A tryptophan on one of the target's helices marks the site considered here, which extends past a methionine and a phenylalanine to several loops and a short stretch of strand. The target is an NAD(P)-binding domain-containing protein from Pedobacter, and the sequence shown may represent just one domain of it.

Target sequence: MQDLKIALIGATGKAGTYILKALLAQNFPVKALVRNPEKIKFNHSALTVTTGDVGDSDVVRGLINGCDVVISALGLGNPASEKTIFTQSTVNIITAMEWLGLKRYIALTGLNVDAPLDNKDEKTRLATQWMYDHFPVSTANRQKEYDILTESKLDWTLIRLPLIMQTDEQTPMGTGLINCTGDQINAASLAQFIIDQLKDLSFTKQAPFIWNS

Starting minibinder, 69 residues: SASELYQGAMQIELELEKPGPELRKILREVLAALKRELAELERAGRPEDRAQIAEIRREIALVEEELRQ

Structure prediction before any mutation:
């Protein structure tokens, strides 16, 4: 179980906090990249905290060096990153992983990202248009991130999420490649699904939706 | 509809750790729209609206919780 060392990006965000907690509780060694290390308010013998920005290619390579798998829960953050950070980070991650001979990459995104098998319901399509209307640069950048991943040689999985609920409660989940049929996902359920994806390769090079039933 | 605005706005939470000033402004606008729609449905009092009323109340609670952070 503890033979995989994890590089974790976005460790202080809404999802990332729960992912980090679950990884450490299950005895995974973790190297976490954070912009502000004061946001991590605890110490753990299996946790190494690296300070830096995911837009810096040297920082990303240093993070991933010595790791086996990369997990990204990257958002714009607070204070917000550049609205193009998703493509910038993805290029840096792919470049570093290919240079180091690593393949397994798990990342998170919203329902607004389109994939070829999609048959999204009307509510999701209208919400996606709302995102393009109000946040055109970052929304388009999330789509471009997906496009870049599809062209890469990585064993990537890009999980598409509805509203993340910050709770330790784990409840049964649905998964699918066509539409998201739920309104929300518990952060603890998401964290466990990601950990399961470390060895379950069934969503390799795919962008599953997940939700709580 | 207000529920569609809610769904769009809540996609932003993947982008932010806590609501910044811009997201807070959007959430307040969404909350106002949800409350207007709820009041209209409650005034109408139609039994067929009961499920929609419950959903809008749930959405209001979620937006209010987010604004408290």
């Amino acid at each position: 179980m503890q033979d995989l060392k994890i590089a974790l990006i976005g460790a202080t965000g809404k999802a990332g906090t729960y992912i980090l907690k679950a990884l450490l509780a299950q005895n995974f060694p973790v190297k976490a990249l954070v912009r502000n290390p004061e946001k991590i308010k605890f110490n753990h013998s299996a946790l190494t905290v690296t300070t830096g920005d995911v837009g810096d290619s040297d920082v990303v390579r240093g993070l991933i060096n010595g790791c086996d798998v990369v997990i990204s829960a990257l958002g714009l953050g607070n204070p917000a990153s550049e609205k193009t950070i998703f493509t910038q980070s993805t290029v840096n991650i792919i470049t570093a992983m290919e240079w180091l001979g690593l393949k397994r990459y798990i990342a998170l995104t919203g329902l607004n990202v389109d994939a070829p098998l999609d048959n999204k319901d009307e509510k999701t399509r209208l919400a996606t248009q709302w995102m393009y209307d109000h946040f055109p640069v970052s929304t388009a950048n999330r789509q471009k991130e997906y496009d870049i991943l599809t062209e890469s040689k990585l064993d990537w999985t890009l999980i598409r999420l509805p509203l993340i609920m910050q709770t330790d409660e784990q409840t049964p989940m649905g998964t699918g490649l066509i539409n998201c049929t739920g309104d929300q996902i518990n952060a603890a359920s998401l964290a466990q699904f990601i950990i399961d994806q470390l060895k379950d390769l069934s969503f390799t090079k795919q962008a599953p939706f997940i939700w709580n039933s | 509809s207000a529920s569609e605005l809610y769904q769009g706005a809540m996609q932003i939470e993947l982008e932010l750790e806590k609501p910044g000033p811009e997201l807070r402004k959007i959430l307040r606008e969404v909350l106002a729209a949800l409350k207007r729609e709820l009041a209209e449905l409650e005034r109408a009092g139609r039994p067929e609206d009961r499920a929609q009323i419950a959903e809008i109340r749930r959405e209001i609670a979620l937006v209010e919780e987010e604004l408290r952070q």

The structures and all effects on binding are computed predictions, presumably sensible estimates, and none has been measured.

In the starting model, the binder's first helix supplies most of the interface. Its L5 and A9 lie against target W130, its Q11 hydrogen-bonds to the backbone of target L111, and its E15 forms a salt bridge with target R142. The second helix also reaches W130, while the third lies near target M165 and D183. Each step makes one replacement in the binder and is compared with the current lead, initially the starting design.

Step 1 makes the replacement I26Y in the second helix, where the isoleucine rests against target W130 and F135. The variant is a poorer predicted binder and is set aside. It cannot be placed on the target with confidence, so its contacts are unknown, but tyrosine may be too long for the space beside these aromatic rings.

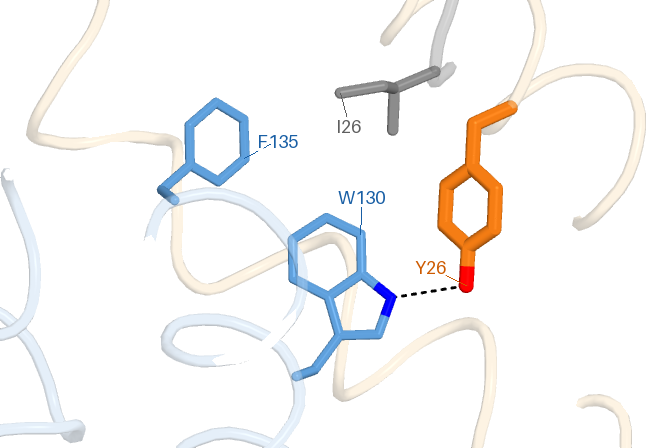
Binder replacement I26Y beside target W130 and F135, with the old side chain in gray, the new one in orange and target residues in blue. Only one of the repeated predictions is pictured each time, with dashes for its possible hydrogen bonds; a bond that most other predictions lack is treated as absent in the text.

In step 2, L14I alters a first-helix leucine that touches target T109. Predicted binding is essentially unchanged, and the leucine stays. The isoleucine meets target G110, M131 and R142, with a backbone hydrogen bond to R142. One set of contacts seems to be traded for another of similar worth.

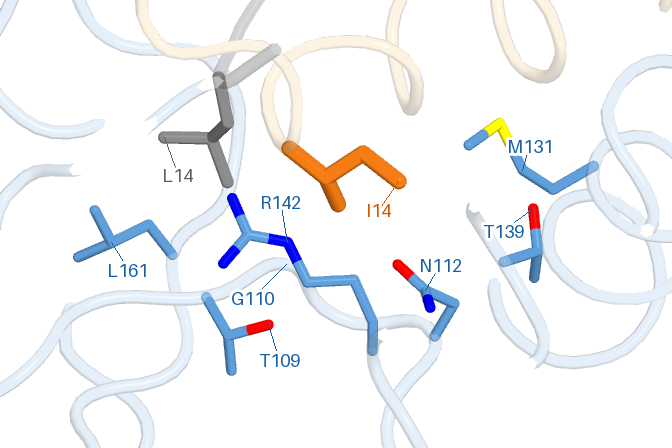
Binder L14I among target residues including T109, G110, M131 and R142.

Step 3 introduces E22M at a second-helix glutamate that has no consistent contact with the target. The replacement is expected to hurt and is not kept. No reliable bound arrangement emerges, and the contacts do not explain the result. Exchanging a charge for a nonpolar side chain could affect the binder's own surface or fold.

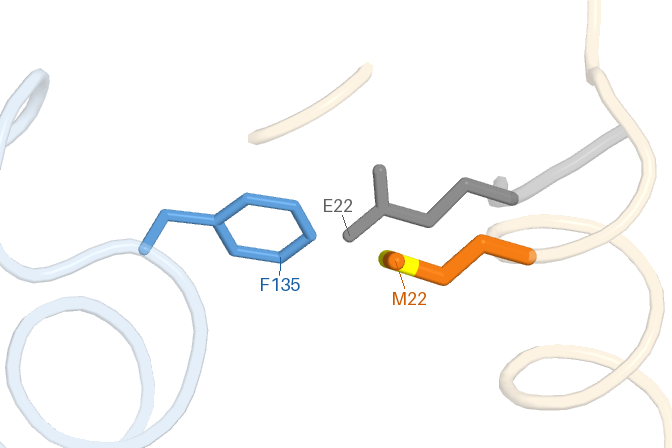
Binder E22M, shown with target F135.

Step 4 tests Y6K in the first helix, where the tyrosine only grazes target L163. The predicted effect is negative, so Y6 remains. The position of the lysine variant on the target is uncertain. Since the ring makes so little direct contact, its value may lie in supporting the binder's helices.

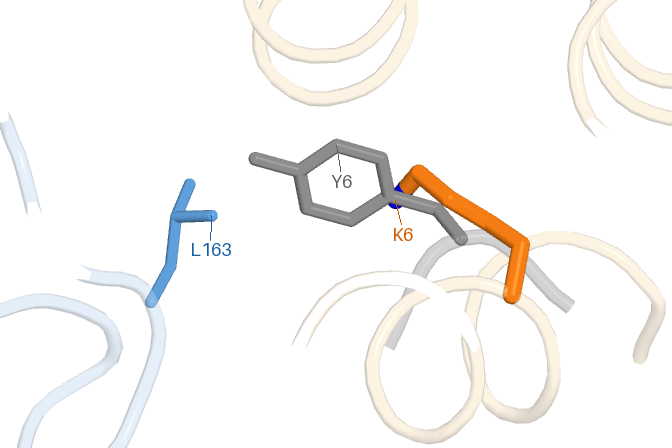
Binder Y6K near target L163.

In step 5, E4A shortens a glutamate near the start of the first helix that lies against target L126. This variant is predicted to bind better and becomes the current lead. The alanine still touches L126. Further along the helix, binder Q7 gains a hydrogen bond to target T124 and contact with A127, and binder Q11 reaches target G110. A small, uncharged, helix-favoring residue plausibly suits the neighboring leucine and lets this end of the helix settle closer.

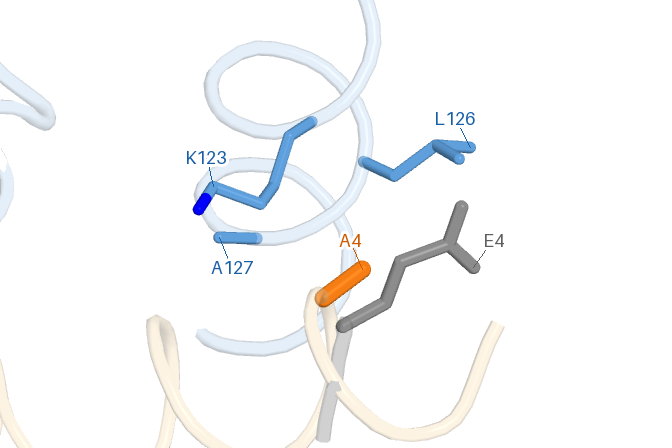
Binder E4A with target K123, L126 and A127.

Step 6 applies I26Y to the lead that now carries A4, again replacing the isoleucine that contacts target W130 and F135. The replacement is predicted to diminish binding and is dropped. As before, there is no dependable model of the complex, which suggests a local difficulty with tyrosine that the change at position 4 does not relieve.

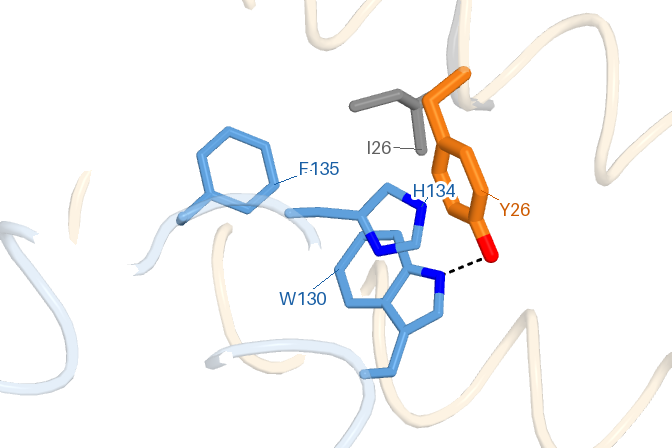
Binder I26Y with target W130, H134 and F135.

Step 7, I12A, trims a first-helix isoleucine that sits against target M131 and F135. The predicted effect is neutral, and the current lead is retained. Alanine touches both of the same residues, although binder L14 loses contact with target T109. The full bulk of isoleucine appears unnecessary here.

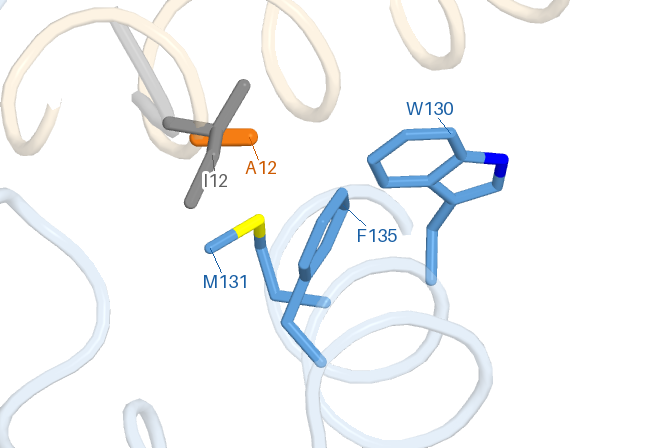
Binder I12A facing target W130, M131 and F135.

In step 8, G8I adds a branched side chain where a first-helix glycine lightly brushes target A127, W130 and M131. The variant is predicted to bind worse, and glycine is kept. No convincing placement is found for it. Glycine probably allows the binder and target helices to approach closely, so its sparse contacts need not signal room to fill.

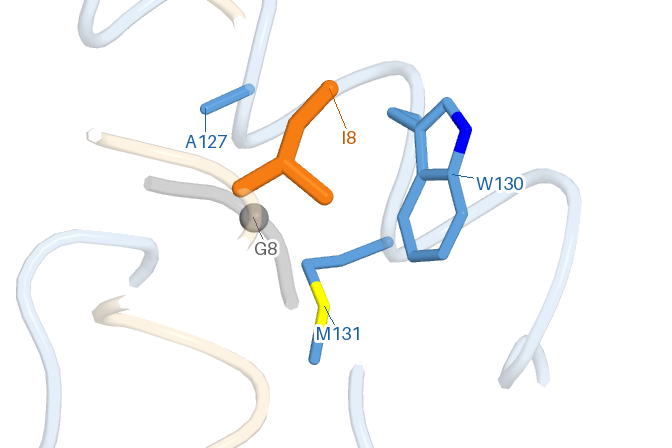
Binder G8I opposite target A127, W130 and M131.

Step 9 makes the adjacent replacement A9F, at an alanine that lies on target W130. The change is expected to hurt and is not adopted. The modelled complex is too uncertain to assign new contacts. Aromatic rings can stack favorably, but a gap that fits a methyl group may not admit a phenyl ring.

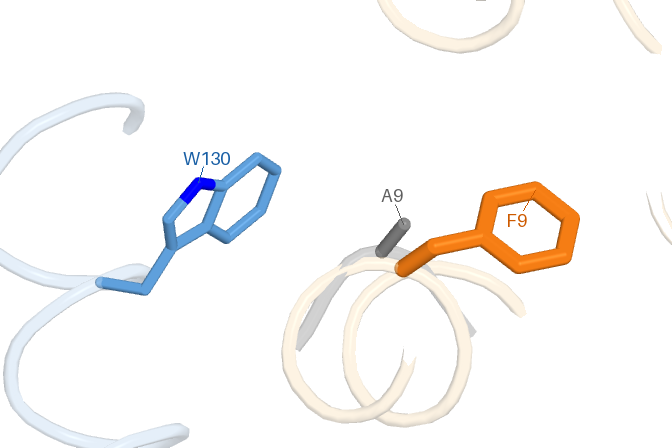
Binder A9F beside target W130.

Step 10 tests I12Q, putting a polar amide in place of the isoleucine next to target M131 and F135. Predicted binding stays about level, and I12 remains in the lead. Glutamine preserves both contacts, while binder L14 again separates from target T109. Together with the alanine variant, this suggests that position 12 tolerates differences in both size and polarity.

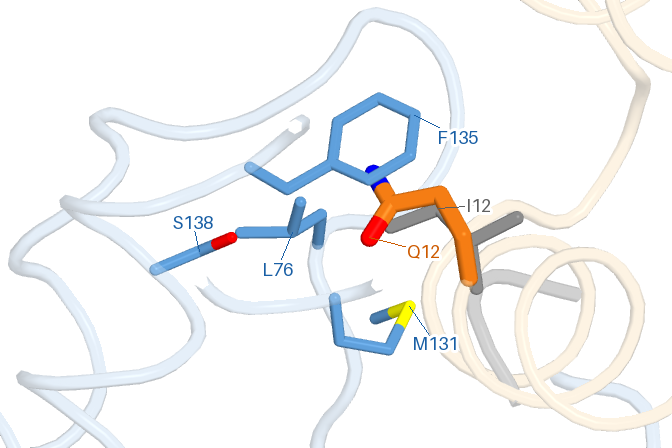
Binder I12Q with target L76, M131, F135 and S138.

In step 11, A9L substitutes a larger aliphatic side chain for the alanine against target W130. The result is a poorer predicted binder, so alanine stays. Like the phenylalanine variant, it has no well-defined position on the target. That both a ring and a branched chain are disfavored points to size as the likely constraint.

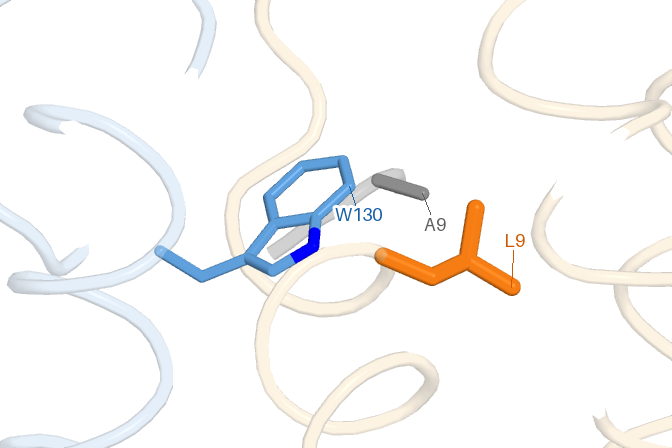
Binder A9L beside target W130.

Step 12 introduces L14N at the first-helix leucine, which in the current lead touches target T109 and I164. The replacement is predicted to boost binding greatly and is carried forward with A4. The asparagine hydrogen-bonds to target K14 and to the backbone of target P162 and I164, and it nestles against L163 and I164. Binder I12 meanwhile loses contact with target M131. An amide can both donate and accept hydrogen bonds, so it probably satisfies exposed backbone groups where the target's loop enters a strand. Neither a leucine nor an isoleucine side chain can do this.

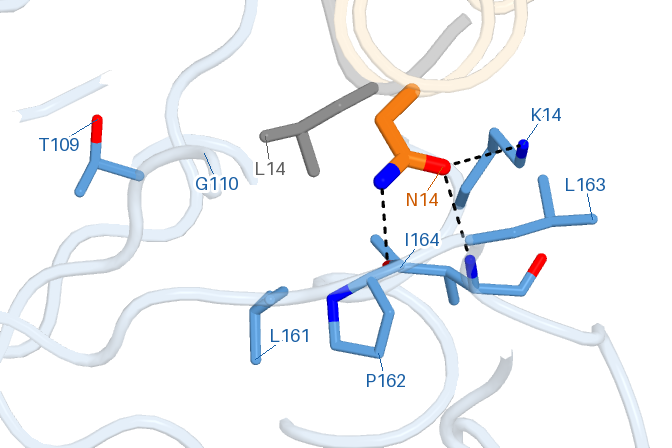
Binder L14N among target residues including K14, T109, P162, L163 and I164.

Step 13 makes the replacement I26H, at the second-helix isoleucine adjoining target W130 and F135. The variant is a better predicted binder and becomes the current lead, carrying A4, N14 and H26. Histidine keeps both contacts and adds target H134. Binder A9 regains contact with target W130, and binder E22 and L23 now meet target F135. The compact imidazole may fit this aromatic cluster where the longer tyrosine does not, although tyrosine is tested only in designs lacking N14.

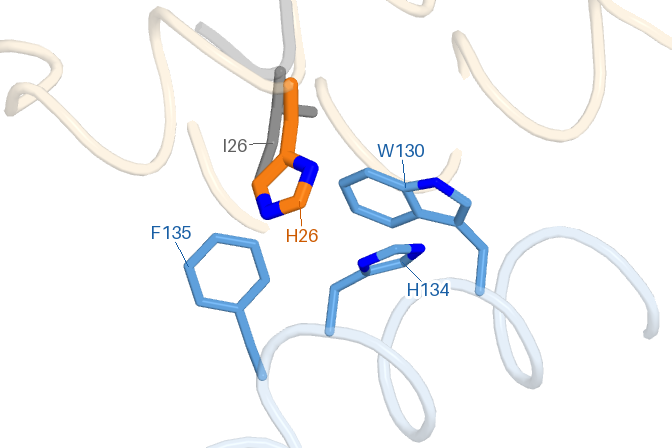
Binder I26H with target W130, H134 and F135.

In step 14, M10W replaces a first-helix methionine that rests on target L163. The predicted effect is strongly negative, and methionine is retained. Tryptophan still touches L163, but binder N14 no longer does, and binder A9 and E22 lose target W130 and F135, respectively. Losses spread this widely suggest that the rigid indole shifts the whole binder, whereas flexible methionine adapts to the available space.

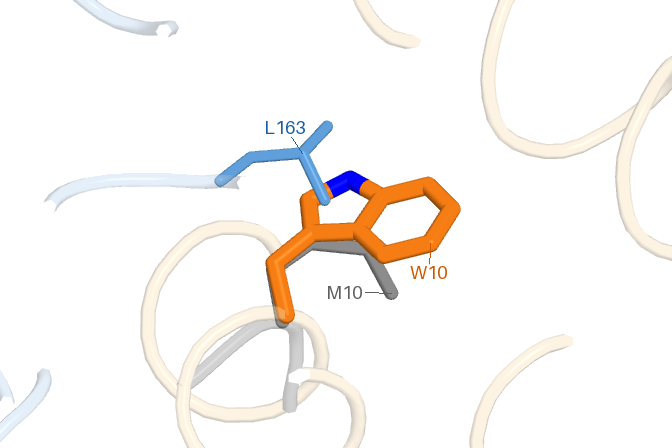
Binder M10W next to target L163.

Step 15, E17G, removes a side chain from the loop after the first helix, where the glutamate forms a salt bridge with target K39 and contacts target G77 and N78. Little change in binding is expected, and the lead keeps E17. Glycine makes only a glancing contact with target K14. That lysine gains a hydrogen bond with binder N14, absent in the current lead, and loses a backbone hydrogen bond with binder E13. These shifts may offset each other, and the loop's salt bridge may be worth little in water.

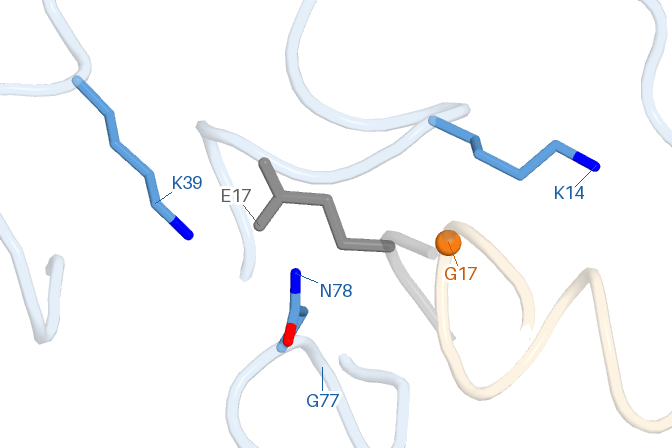
Binder E17G with target K14, K39, G77 and N78.

Step 16 tests Q7M at a first-helix glutamine that touches target L111 and A127 and hydrogen-bonds to target T124. The variant is predicted to bind about as well, and Q7 stays. Methionine lies along target K123, T124 and A127 without the hydrogen bond. Nonpolar contact apparently compensates, so the bond that appears with E4A does not seem essential.

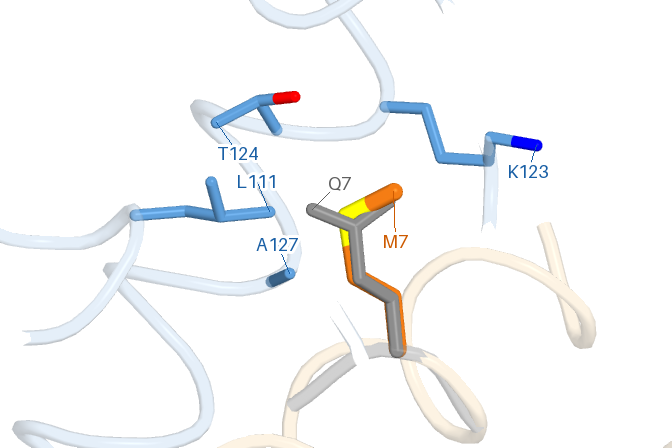
Binder Q7M with target L111, K123, T124 and A127.

In step 17, L62R places a positive charge in the third helix, where the leucine only just reaches target Q184. The predicted effect is negligible, and the replacement is not carried forward. Arginine leans on target M165 and forms no salt bridge, consistent with a peripheral position that contributes little with either residue.

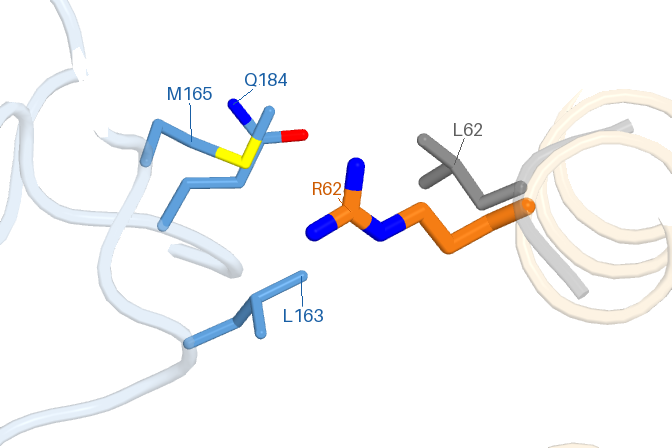
Binder L62R near target L163, M165 and Q184.

The highest-ranked design in the series is the lead from step 13, which combines E4A, L14N and I26H. It is a far better predicted binder than the starting design, and its interface is modelled with confidence.

Final sequence: SASALYQGAMQIENELEKPGPELRKHLREVLAALKRELAELERAGRPEDRAQIAEIRREIALVEEELRQ

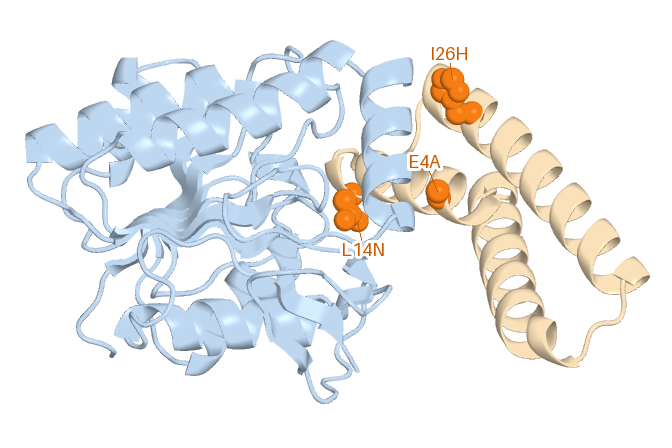
The whole final complex, with the target in pale blue, the binder in pale orange and the side chains from E4A, L14N and I26H as orange spheres.

For this target, the predictions favor a closely seated first helix with small residues facing the target helix that bears L126 and W130: alanine at binder position 4, glycine at 8 and alanine at 9. They most strongly favor asparagine at position 14, where an amide can pair with the backbone of target P162 and I164. Flexible methionine at position 10 suits target L163, and histidine at 26 suits the cluster of target W130, H134 and F135. Binder L5, Q11, E13 and E15 also carry the modelled interface, through nonpolar contact with target W130, hydrogen bonds to the target's loop backbone and salt bridges with target K14 and R142, although no step tests them.

Binder positions 7, 12, 17 and 62 accept the alternatives tried with little predicted change. The predictions disfavor bulky side chains at 8 and 9, tyrosine at 26 and especially tryptophan at 10. They also disfavor Y6K and E22M, so a residue that makes little contact with the target cannot be assumed free to change.